# Fitting an antibody to a helix-turn-helix domain

A helical glutamate, ringed by polar and positively charged antibody side chains, is the landmark of this site on the HTH psq-type domain-containing protein from Pseudoalteromonas. The binder is an antibody Fv with a heavy chain (HC) and a light chain (LC). All structures and binding effects here, however plausible, are computed predictions rather than measurements.

Target: MRSISPTHPLVLEAVHKVLSEQFSISEAAEQYALPKRTLYDAVRLAQAKPKQQSDKLKATKHLLEQHLKEIEQTLRGLQHS

Starting design: VH: QVQLVQSGAEVKKPGSSVKVSCKASGGISSSPITSWVRQAPGQGLEWMGWILSSSGVANYAQKFQGRVIITADESSNTAYMELNSLKSEDTAVYYCAKIGGRRKYDPEGENTSALSIWGQGTMVTVSS VL: DIVLTQTPLSLPVSLGDQASISCRSSQSLDDDDGVSYLHWYLQKPGQSPKLLIYKASNRASGVPDRFSGSGSGTDFTLKISRVEAEDLGVYFCSQRGDGPIYTFGAGTKLELK

Predicted structure:
């Protein structure tokens, strides 16, 4: 069973598109190549607690920004070693 | 209808790099993922990777990991595929492609999940 | 990785013949709802691939009804009931995995005897 993380960039953007009414769940699952169940569950969780969803998205954004910085620092370190 | 227009043919020397562009036009709200597929002369189709244009997140086939860089410029609706350290076996037609979709949900419509919108292809020839 | 195996690799025909092309997958292509994510393309010389059949059995817009797809799980078939000259070319099966990972069969060349 292929398991896609609920924090995967494809899932996060697909959920955003569903919540902003740009795609239905079925359309987003097809367009983002996601299992419908994975997307449905992610959307349902996001709808149940809007504040919690907002906090999770902010945390995910921050984490992704931190990972980018770490990658950049690693690349600089390899150049100095 | 969405159309994908690619940059023109290129002739390259071994060891160099090529960057192929793919511009989406035609007024349909874009499918979010652009995929890149190549085809060597007389051969089959080989998936190279994709990009999620809004975030710039890309994923690459293992064969091309480390040699391919896929990017996008969302403001111009253009994706790019750069292949580095070219070899003669990289001679191929390079395609961009997208999953076809509609702006509106259509219960009878074509929720195809398939790459149905293809660019015209860009021939890249690698020779000394 | 999913491997798609097409047979035959070359299919010589006369116009008006029935043609049948097989695609076998190394893993099931069905989702939890029983939908098979197997697609068929026709590529004519000098052209980009054109979608013929999506999700195993659905004809894409503008595709004549002499084309039909069938199968599920790991075994799929494309049939042409009466081959016409415009049908000549190379046929590919393709699958899309989650997140997405695409795989293509090696192709079947439909050509005149």
């Amino acid at each position: 069973m292929r398991s896609i993380s609920p924090t995967h960039p494809l899932v996060l953007e697909a959920v955003h598109k569903v919540l902003s009414e740009q795609f239905s769940i079925s359309e987003a699952a097809e367009q983002y190549a996601l299992p419908k169940r994975t997307l449905y569950d992610a959307v349902r969780l996001a709808q149940a607690k809007p504040k919690q969803q907002s906090d999770k998205l902010k945390a995910t954004k921050h984490l992704l920004e931190q990972h980018l910085k770490e990658i950049e620092q690693t690349l600089r370190g390899l150049q100095h070693s | 209808q969405v159309q994908l227009v690619q940059s023109g043919a290129e002739v390259k020397k071994p060891g160099s790099s090529v960057k192929v562009s793919c511009k989406a036009s035609g007024g349909i709200s874009s499918s979010p993922i652009t995929s890149w597929v190549r085809q060597a002369p007389g051969q089959g189709l080989e998936w190279m990777g994709w990009i999620l244009s809004s975030s710039g997140v890309a994923n690459y086939a293992q064969k091309f990991q480390g040699r391919v860089i896929i990017t996008a410029d969302e403001s111009s609706n253009t994706a790019y595929m750069e292949l580095n350290s070219l070899k003669s076996e990289d001679t191929a037609v390079y395609y961009c492609a997208k999953i076809g979709g509609r702006r509106k949900y259509d219960p009878e419509g074509e929720n195809t999940s398939a790459l149905s919108i293809w660019g015209q292809g860009t021939m890249v020839t690698v020779s000394s | 990785d999913i491997v798609l195996t097409q047979t035959p690799l070359s299919l010589p025909v006369s116009l008006g013949d029935q043609a049948s092309i097989s695609c076998r997958s190394s893993q099931s292509l069905d989702d939890d709802d029983g939908v098979s994510y197997l697609h068929w393309y026709l590529q004519k010389p000098g052209q980009s691939p054109k979608l013929l059949i999506y999700k195993a059995s659905n004809r894409a817009s503008g595709v004549p009804d002499r084309f039909s797809g069938s199968g599920s799980g790991t075994d799929f078939t494309l049939k042409i009931s009466r081959v016409e000259a415009e049908d000549l070319g190379v046929y590919f099966c393709s699958q899309r995995g989650d997140g997405p990972i695409y795989t293509f069969g090696a192709g079947t060349k439909l050509e005149l005897k």

Numbering runs sequentially along each chain, and residues without an HC or LC label belong to the target. The landmark, Glu30, initially meets LC Tyr37, Lys55 and Arg96, while HC CDR-H1 and CDR-H2 cover Pro9, Leu10, Glu13, Gln31 and Tyr32. Each step makes one or more swaps in the parent, the best design so far.

## Step 1

What does HC Gly100Pro do in CDR-H3?

Result: A predicted gain, and this variant becomes the parent. Glycine and proline both make a backbone hydrogen bond to Gln31, so the contact itself does not explain the improvement. Proline's ring restricts the backbone and may hold the loop in a shape suited to that bond.

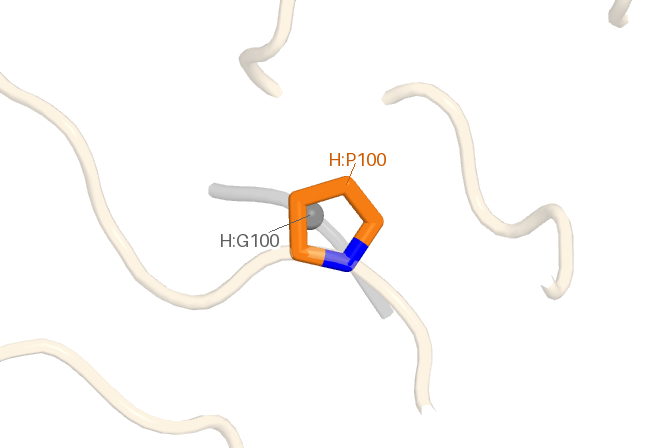
HC Gly100Pro, with the old side chain gray and the new one orange; target residues, blue in these close-ups, are too distant to appear here. These views use one predicted model apiece and draw its polar contacts as dashes; the discussion ignores those that don't recur across predictions.

## Step 2

How does HC Pro100Tyr fare at the same position?

Result: The swap is expected to reduce affinity, so proline stays. Tyrosine loses the backbone bond to Gln31 and finds no stable contact of its own. HC Ile99 also leaves Gln31, and HC Arg102 leaves Glu27, suggesting that this position shapes the surrounding loop.

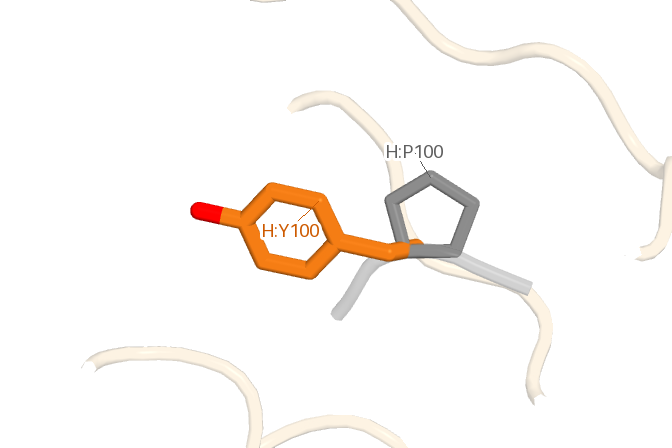
HC Pro100Tyr, with no target residue near enough to draw.

## Step 3

What follows from HC Ile99His, next door in CDR-H3?

Result: A large predicted loss. Isoleucine rests against Gln31, whereas histidine hydrogen-bonds to the backbone of Glu30 and Gln31. HC Pro100 loses its own bond to Gln31, and new packing elsewhere, HC Trp50 on His8 and LC Pro100 on Leu10, fails to compensate. The added hydrogen bonds probably come at the expense of the loop's fit.

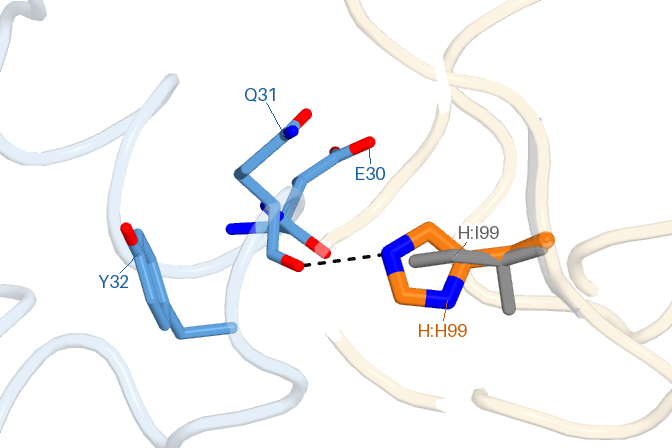
HC Ile99His near Glu30, Gln31 and Tyr32, with the old binder laid onto the new pose.

## Step 4

Does HC Glu110Ser, farther along CDR-H3, make a difference?

Result: Predicted affinity is essentially unchanged, and the parent stands. The glutamate has no persistent target contact, and serine only grazes Gln31. This negative charge seems to matter little.

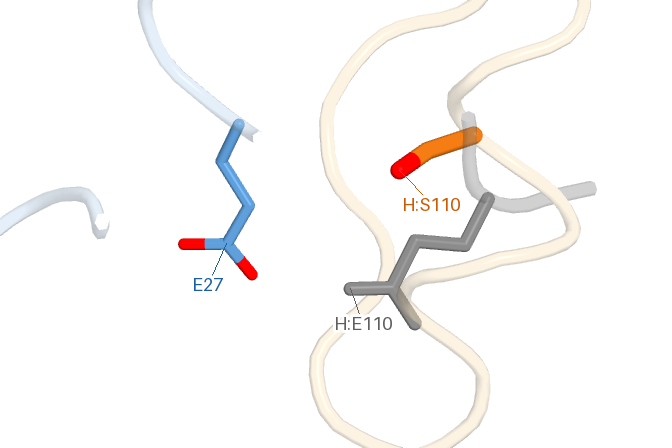
HC Glu110Ser beside Glu27.

## Step 5

What happens with HC Trp50Val + LC Asp98Phe, in CDR-H2 and CDR-L3?

Result: Together they are expected to reduce affinity sharply. Tryptophan's broad ring lies against Leu10, which the smaller valine scarcely reaches. Phenylalanine trades the aspartate's contact with Pro35 for one with Arg2.

LC Arg96 gains a hydrogen bond to the Leu34 backbone, but HC Ile33 leaves Leu10, and both LC Gly99 and LC Pro100 lose their hold on Ala33. Poorer coverage of Leu10 and Ala33 is a plausible cause, though neither swap can be blamed individually.

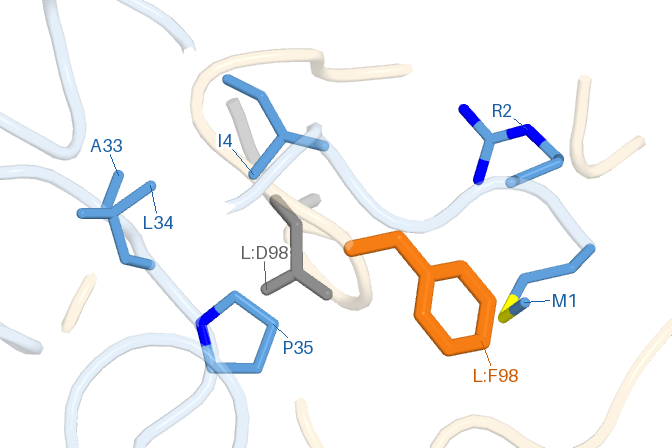
LC Asp98Phe among Met1, Arg2, Ile4, Ala33, Leu34 and Pro35.

## Step 6

What is the effect of HC Gly101His in CDR-H3?

Result: The prediction is about level with the parent, which is retained. Glycine brushes Gln31, and histidine brushes both Gln31 and Phe23. There appears to be room for the ring, but little for it to grip.

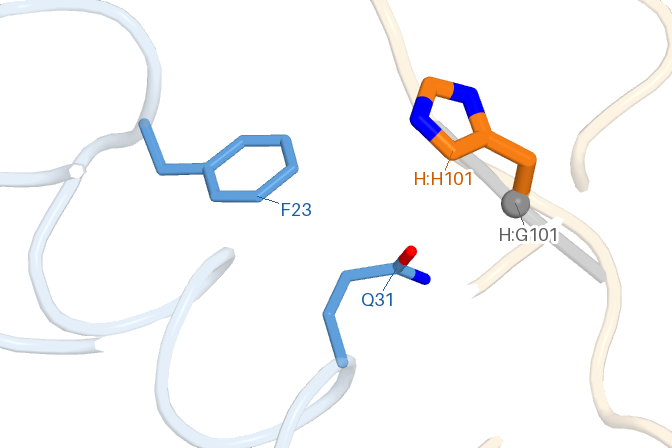
HC Gly101His near Phe23 and Gln31, with the old binder laid onto the new pose.

## Step 7

How does LC Arg96His play out in CDR-L3?

Result: The outcome is a predicted loss. Histidine keeps the packing on Ala33 but lacks arginine's hydrogen bond to the Glu30 backbone, and HC Ile99 slips off Gln31. HC Trp50 picks up His8 and LC Pro100 picks up Leu10, without rescuing the design. Arginine's reach and positive charge may suit the surroundings of Glu30 better than a short, mostly neutral ring.

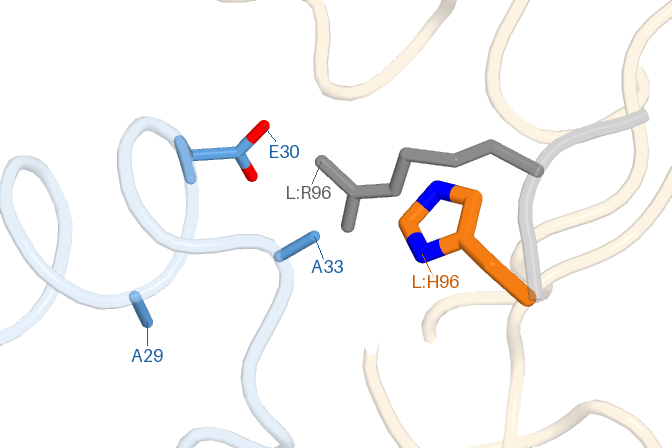
LC Arg96His beside Ala29, Glu30 and Ala33.

## Step 8

What comes of HC Ser54Met + LC Gly99Leu, in CDR-H2 and CDR-L3?

Result: The pair is expected to enhance affinity and is carried forward in the new parent. Methionine gives up serine's hydrogen bond to Glu13 and only skims Glu13 and Lys17. Leucine preserves glycine's backbone-to-backbone bond with Ala33 while adding packing against Ile4 and His8.

HC Trp50 also reaches His8, and LC Pro100 reaches Leu10, although both contacts have appeared in losing variants too. Leucine's added nonpolar coverage is an attractive explanation, but the two swaps are not tested separately.

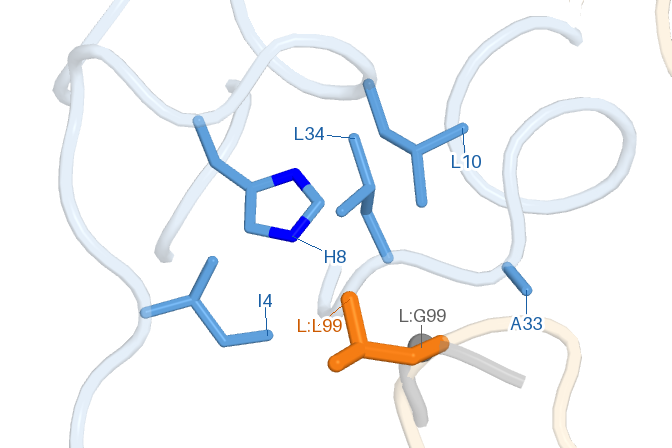
LC Gly99Leu among Ile4, His8, Leu10, Ala33 and Leu34.

## Step 9

Where does HC Leu52Ile + HC Tyr105Ser, in CDR-H2 and CDR-H3, leave the design?

Result: With a predicted loss. HC Leu52 spans Pro9, Leu10, Glu13 and Tyr32, while isoleucine, which branches closer to the backbone, retains only Pro9 and Leu10. Neither residue at HC 105 engages the target consistently. The contacts point toward HC 52, though this pair alone cannot settle it.

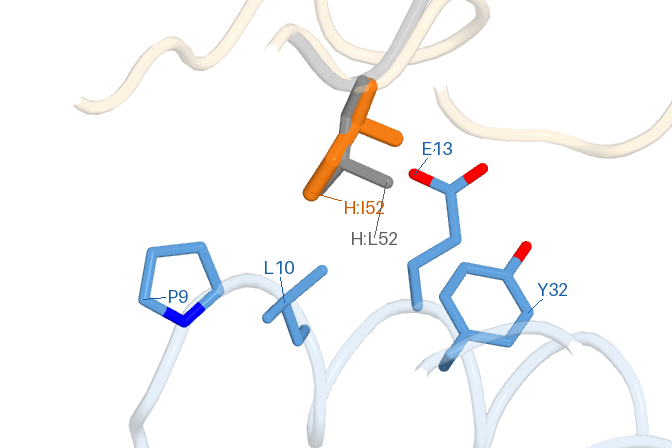
HC Leu52Ile facing Pro9, Leu10, Glu13 and Tyr32.

## Step 10

How does CDR-H3 respond to HC Ile99Glu?

Result: This swap is expected to reduce affinity. Glutamate abandons isoleucine's packing on Gln31 and forms no lasting replacement. LC Leu99 gains Leu10, but HC Ile33 loses Tyr32, HC Trp50 loses His8 and LC Pro100 loses Leu10. Taken with the histidine variant, this suggests that the position prefers a nonpolar side chain. A negative charge near Glu30 may add a penalty.

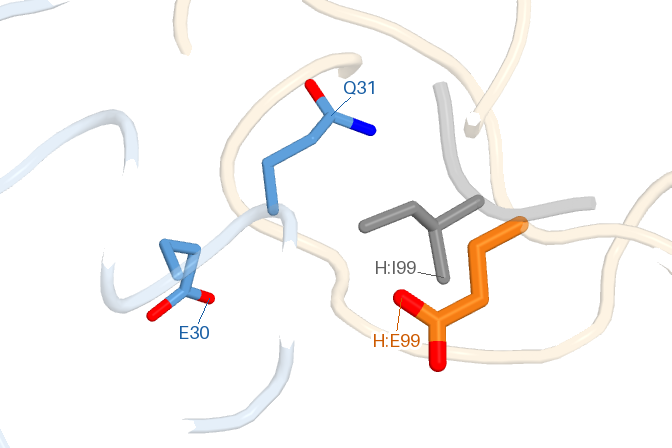
HC Ile99Glu near Glu30 and Gln31.

## Step 11

What does LC Arg96Tyr do in CDR-L3?

Result: It brings a large predicted loss. In the current parent, arginine simply packs against Ala33. Tyrosine does so too and adds a hydrogen bond to that residue's backbone, but the binder shifts on the target.

New contacts link HC Ser55 to Glu13, LC Ser28 to Met1 and LC Asp31 to Pro35. Meanwhile, the salt bridge from LC Asp33 to Lys36 breaks, HC Ile99 leaves Gln31 and LC Asp98 leaves Pro35. As with histidine, a rigid ring seems a poor substitute for a flexible, positive side chain.

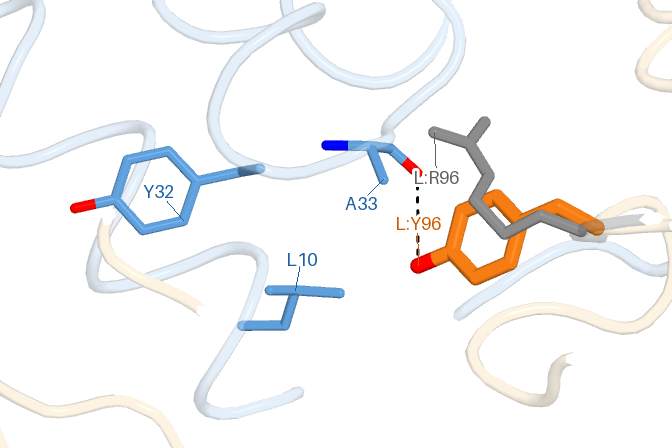
LC Arg96Tyr with Leu10, Tyr32 and Ala33, the old binder laid onto the new pose.

## Step 12

What is the outcome of HC Gly101Gln + LC Arg96Asp, in CDR-H3 and CDR-L3?

Result: Affinity is expected to fall steeply. The parent's glycine lightly touches Gln31 and its arginine lies against Ala33, but the variant cannot be placed reliably on the target, so its contacts are unknown. Repulsion between aspartate and Glu30 would fit the other losses at LC 96, although the glutamine may also contribute.

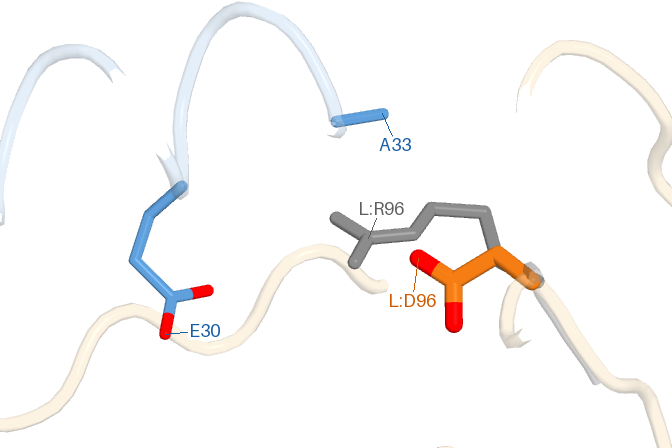
LC Arg96Asp near Glu30 and Ala33, with the variant laid onto the earlier design's pose.

## Step 13

What does HC Tyr105Ser do on its own?

Result: No appreciable change is predicted, so the parent keeps tyrosine. Neither side chain holds a contact with the target. The loss in step 9 therefore most likely comes from HC Leu52Ile.

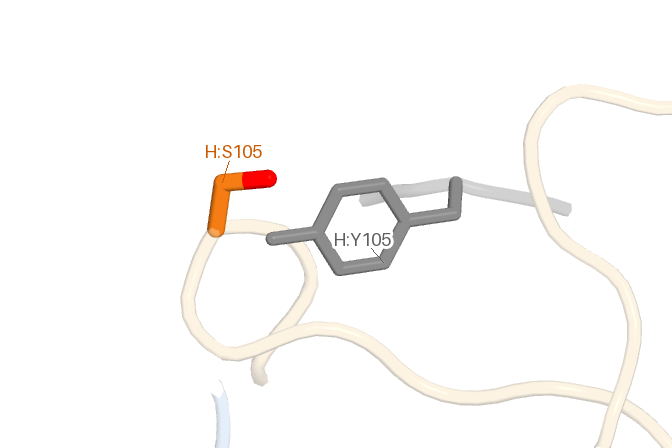
HC Tyr105Ser, with the old binder laid onto the new pose and no target residue within drawing range.

## Step 14

How does LC Leu99Pro fare in CDR-L3?

Result: A large loss is predicted. Proline still touches Ile4 but loses both His8 and the backbone bond with Ala33. Glycine and leucine each make that bond, and each has a backbone NH that proline lacks. The missing donor, or the constraint of the ring, probably spoils the pairing.

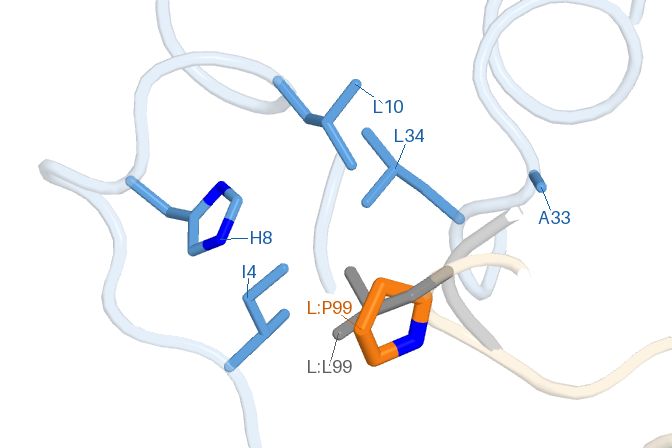
LC Leu99Pro among Ile4, His8, Leu10, Ala33 and Leu34.

## Step 15

What happens with HC Ile33Glu + HC Leu52Phe, in CDR-H1 and CDR-H2?

Result: The combination is expected to reduce affinity greatly. Glutamate surrenders isoleucine's packing on Leu10 and Tyr32 and merely brushes Gln31. Phenylalanine keeps Leu10 and Tyr32 but misses Pro9 and Glu13.

HC Trp50 loses His8 and LC Pro100 loses Leu10. New hydrogen bonds, from HC Ser55 to Glu13 and LC Arg96 to the Gln31 backbone, do not compensate, nor does LC Leu99 reaching Leu10. A charge beside a hydrophobic patch and an ill-fitting ring could both contribute.

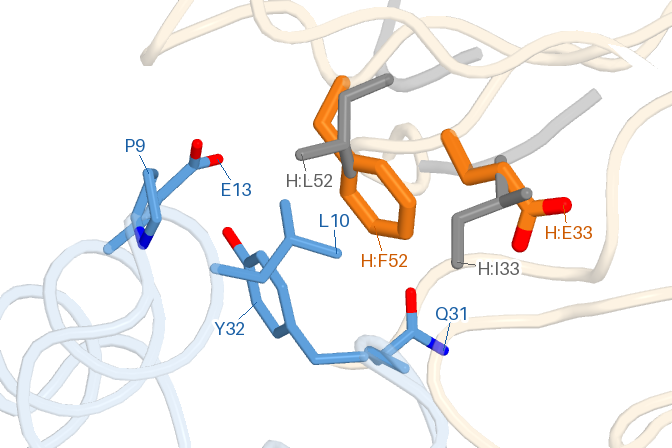
HC Ile33Glu + HC Leu52Phe around Pro9, Leu10, Glu13, Gln31 and Tyr32.

## The best design

The best design is the parent from step 8, carrying HC Ser54Met + HC Gly100Pro + LC Gly99Leu. It shows a large predicted gain over the start, with moderate confidence in the modelled interface.

Final design: VH: QVQLVQSGAEVKKPGSSVKVSCKASGGISSSPITSWVRQAPGQGLEWMGWILSMSGVANYAQKFQGRVIITADESSNTAYMELNSLKSEDTAVYYCAKIPGRRKYDPEGENTSALSIWGQGTMVTVSS VL: DIVLTQTPLSLPVSLGDQASISCRSSQSLDDDDGVSYLHWYLQKPGQSPKLLIYKASNRASGVPDRFSGSGSGTDFTLKISRVEAEDLGVYFCSQRGDLPIYTFGAGTKLELK

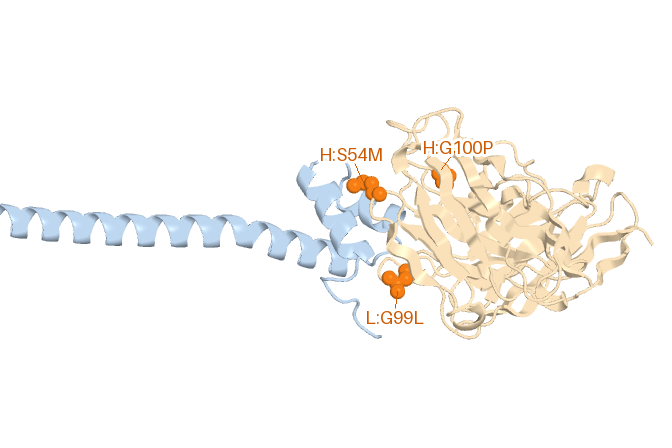
The final complex, with the target pale blue, the binder pale orange and side chains that differ from the start as orange spheres.

## What this target wants

The predictions favor close nonpolar coverage of Pro9, Leu10 and Tyr32 by HC Ile33, Trp50 and Leu52, with leucine's particular shape apparently mattering. At Gln31, they favor isoleucine at HC 99 followed by proline at HC 100. At LC 99, they favor a residue such as leucine that can cover Ile4 and His8 while pairing with the Ala33 backbone. Arginine remains the preferred residue at LC 96.

Polar partners complete the modelled interface, although these steps do not test them directly. LC Lys55, LC Tyr37 and HC Ser113 meet Glu30, HC Arg102 pairs with Glu27, and LC Asp33 pairs with Lys36. HC 101, 105 and 110 each tolerate the single swap tried there.

The predictions disfavor polar replacements at HC 99, tyrosine at HC 100, rings at LC 96 and proline at LC 99. Acidic side chains near Glu30 or the Leu10 patch also look risky, as does trading established packing for extra hydrogen bonds.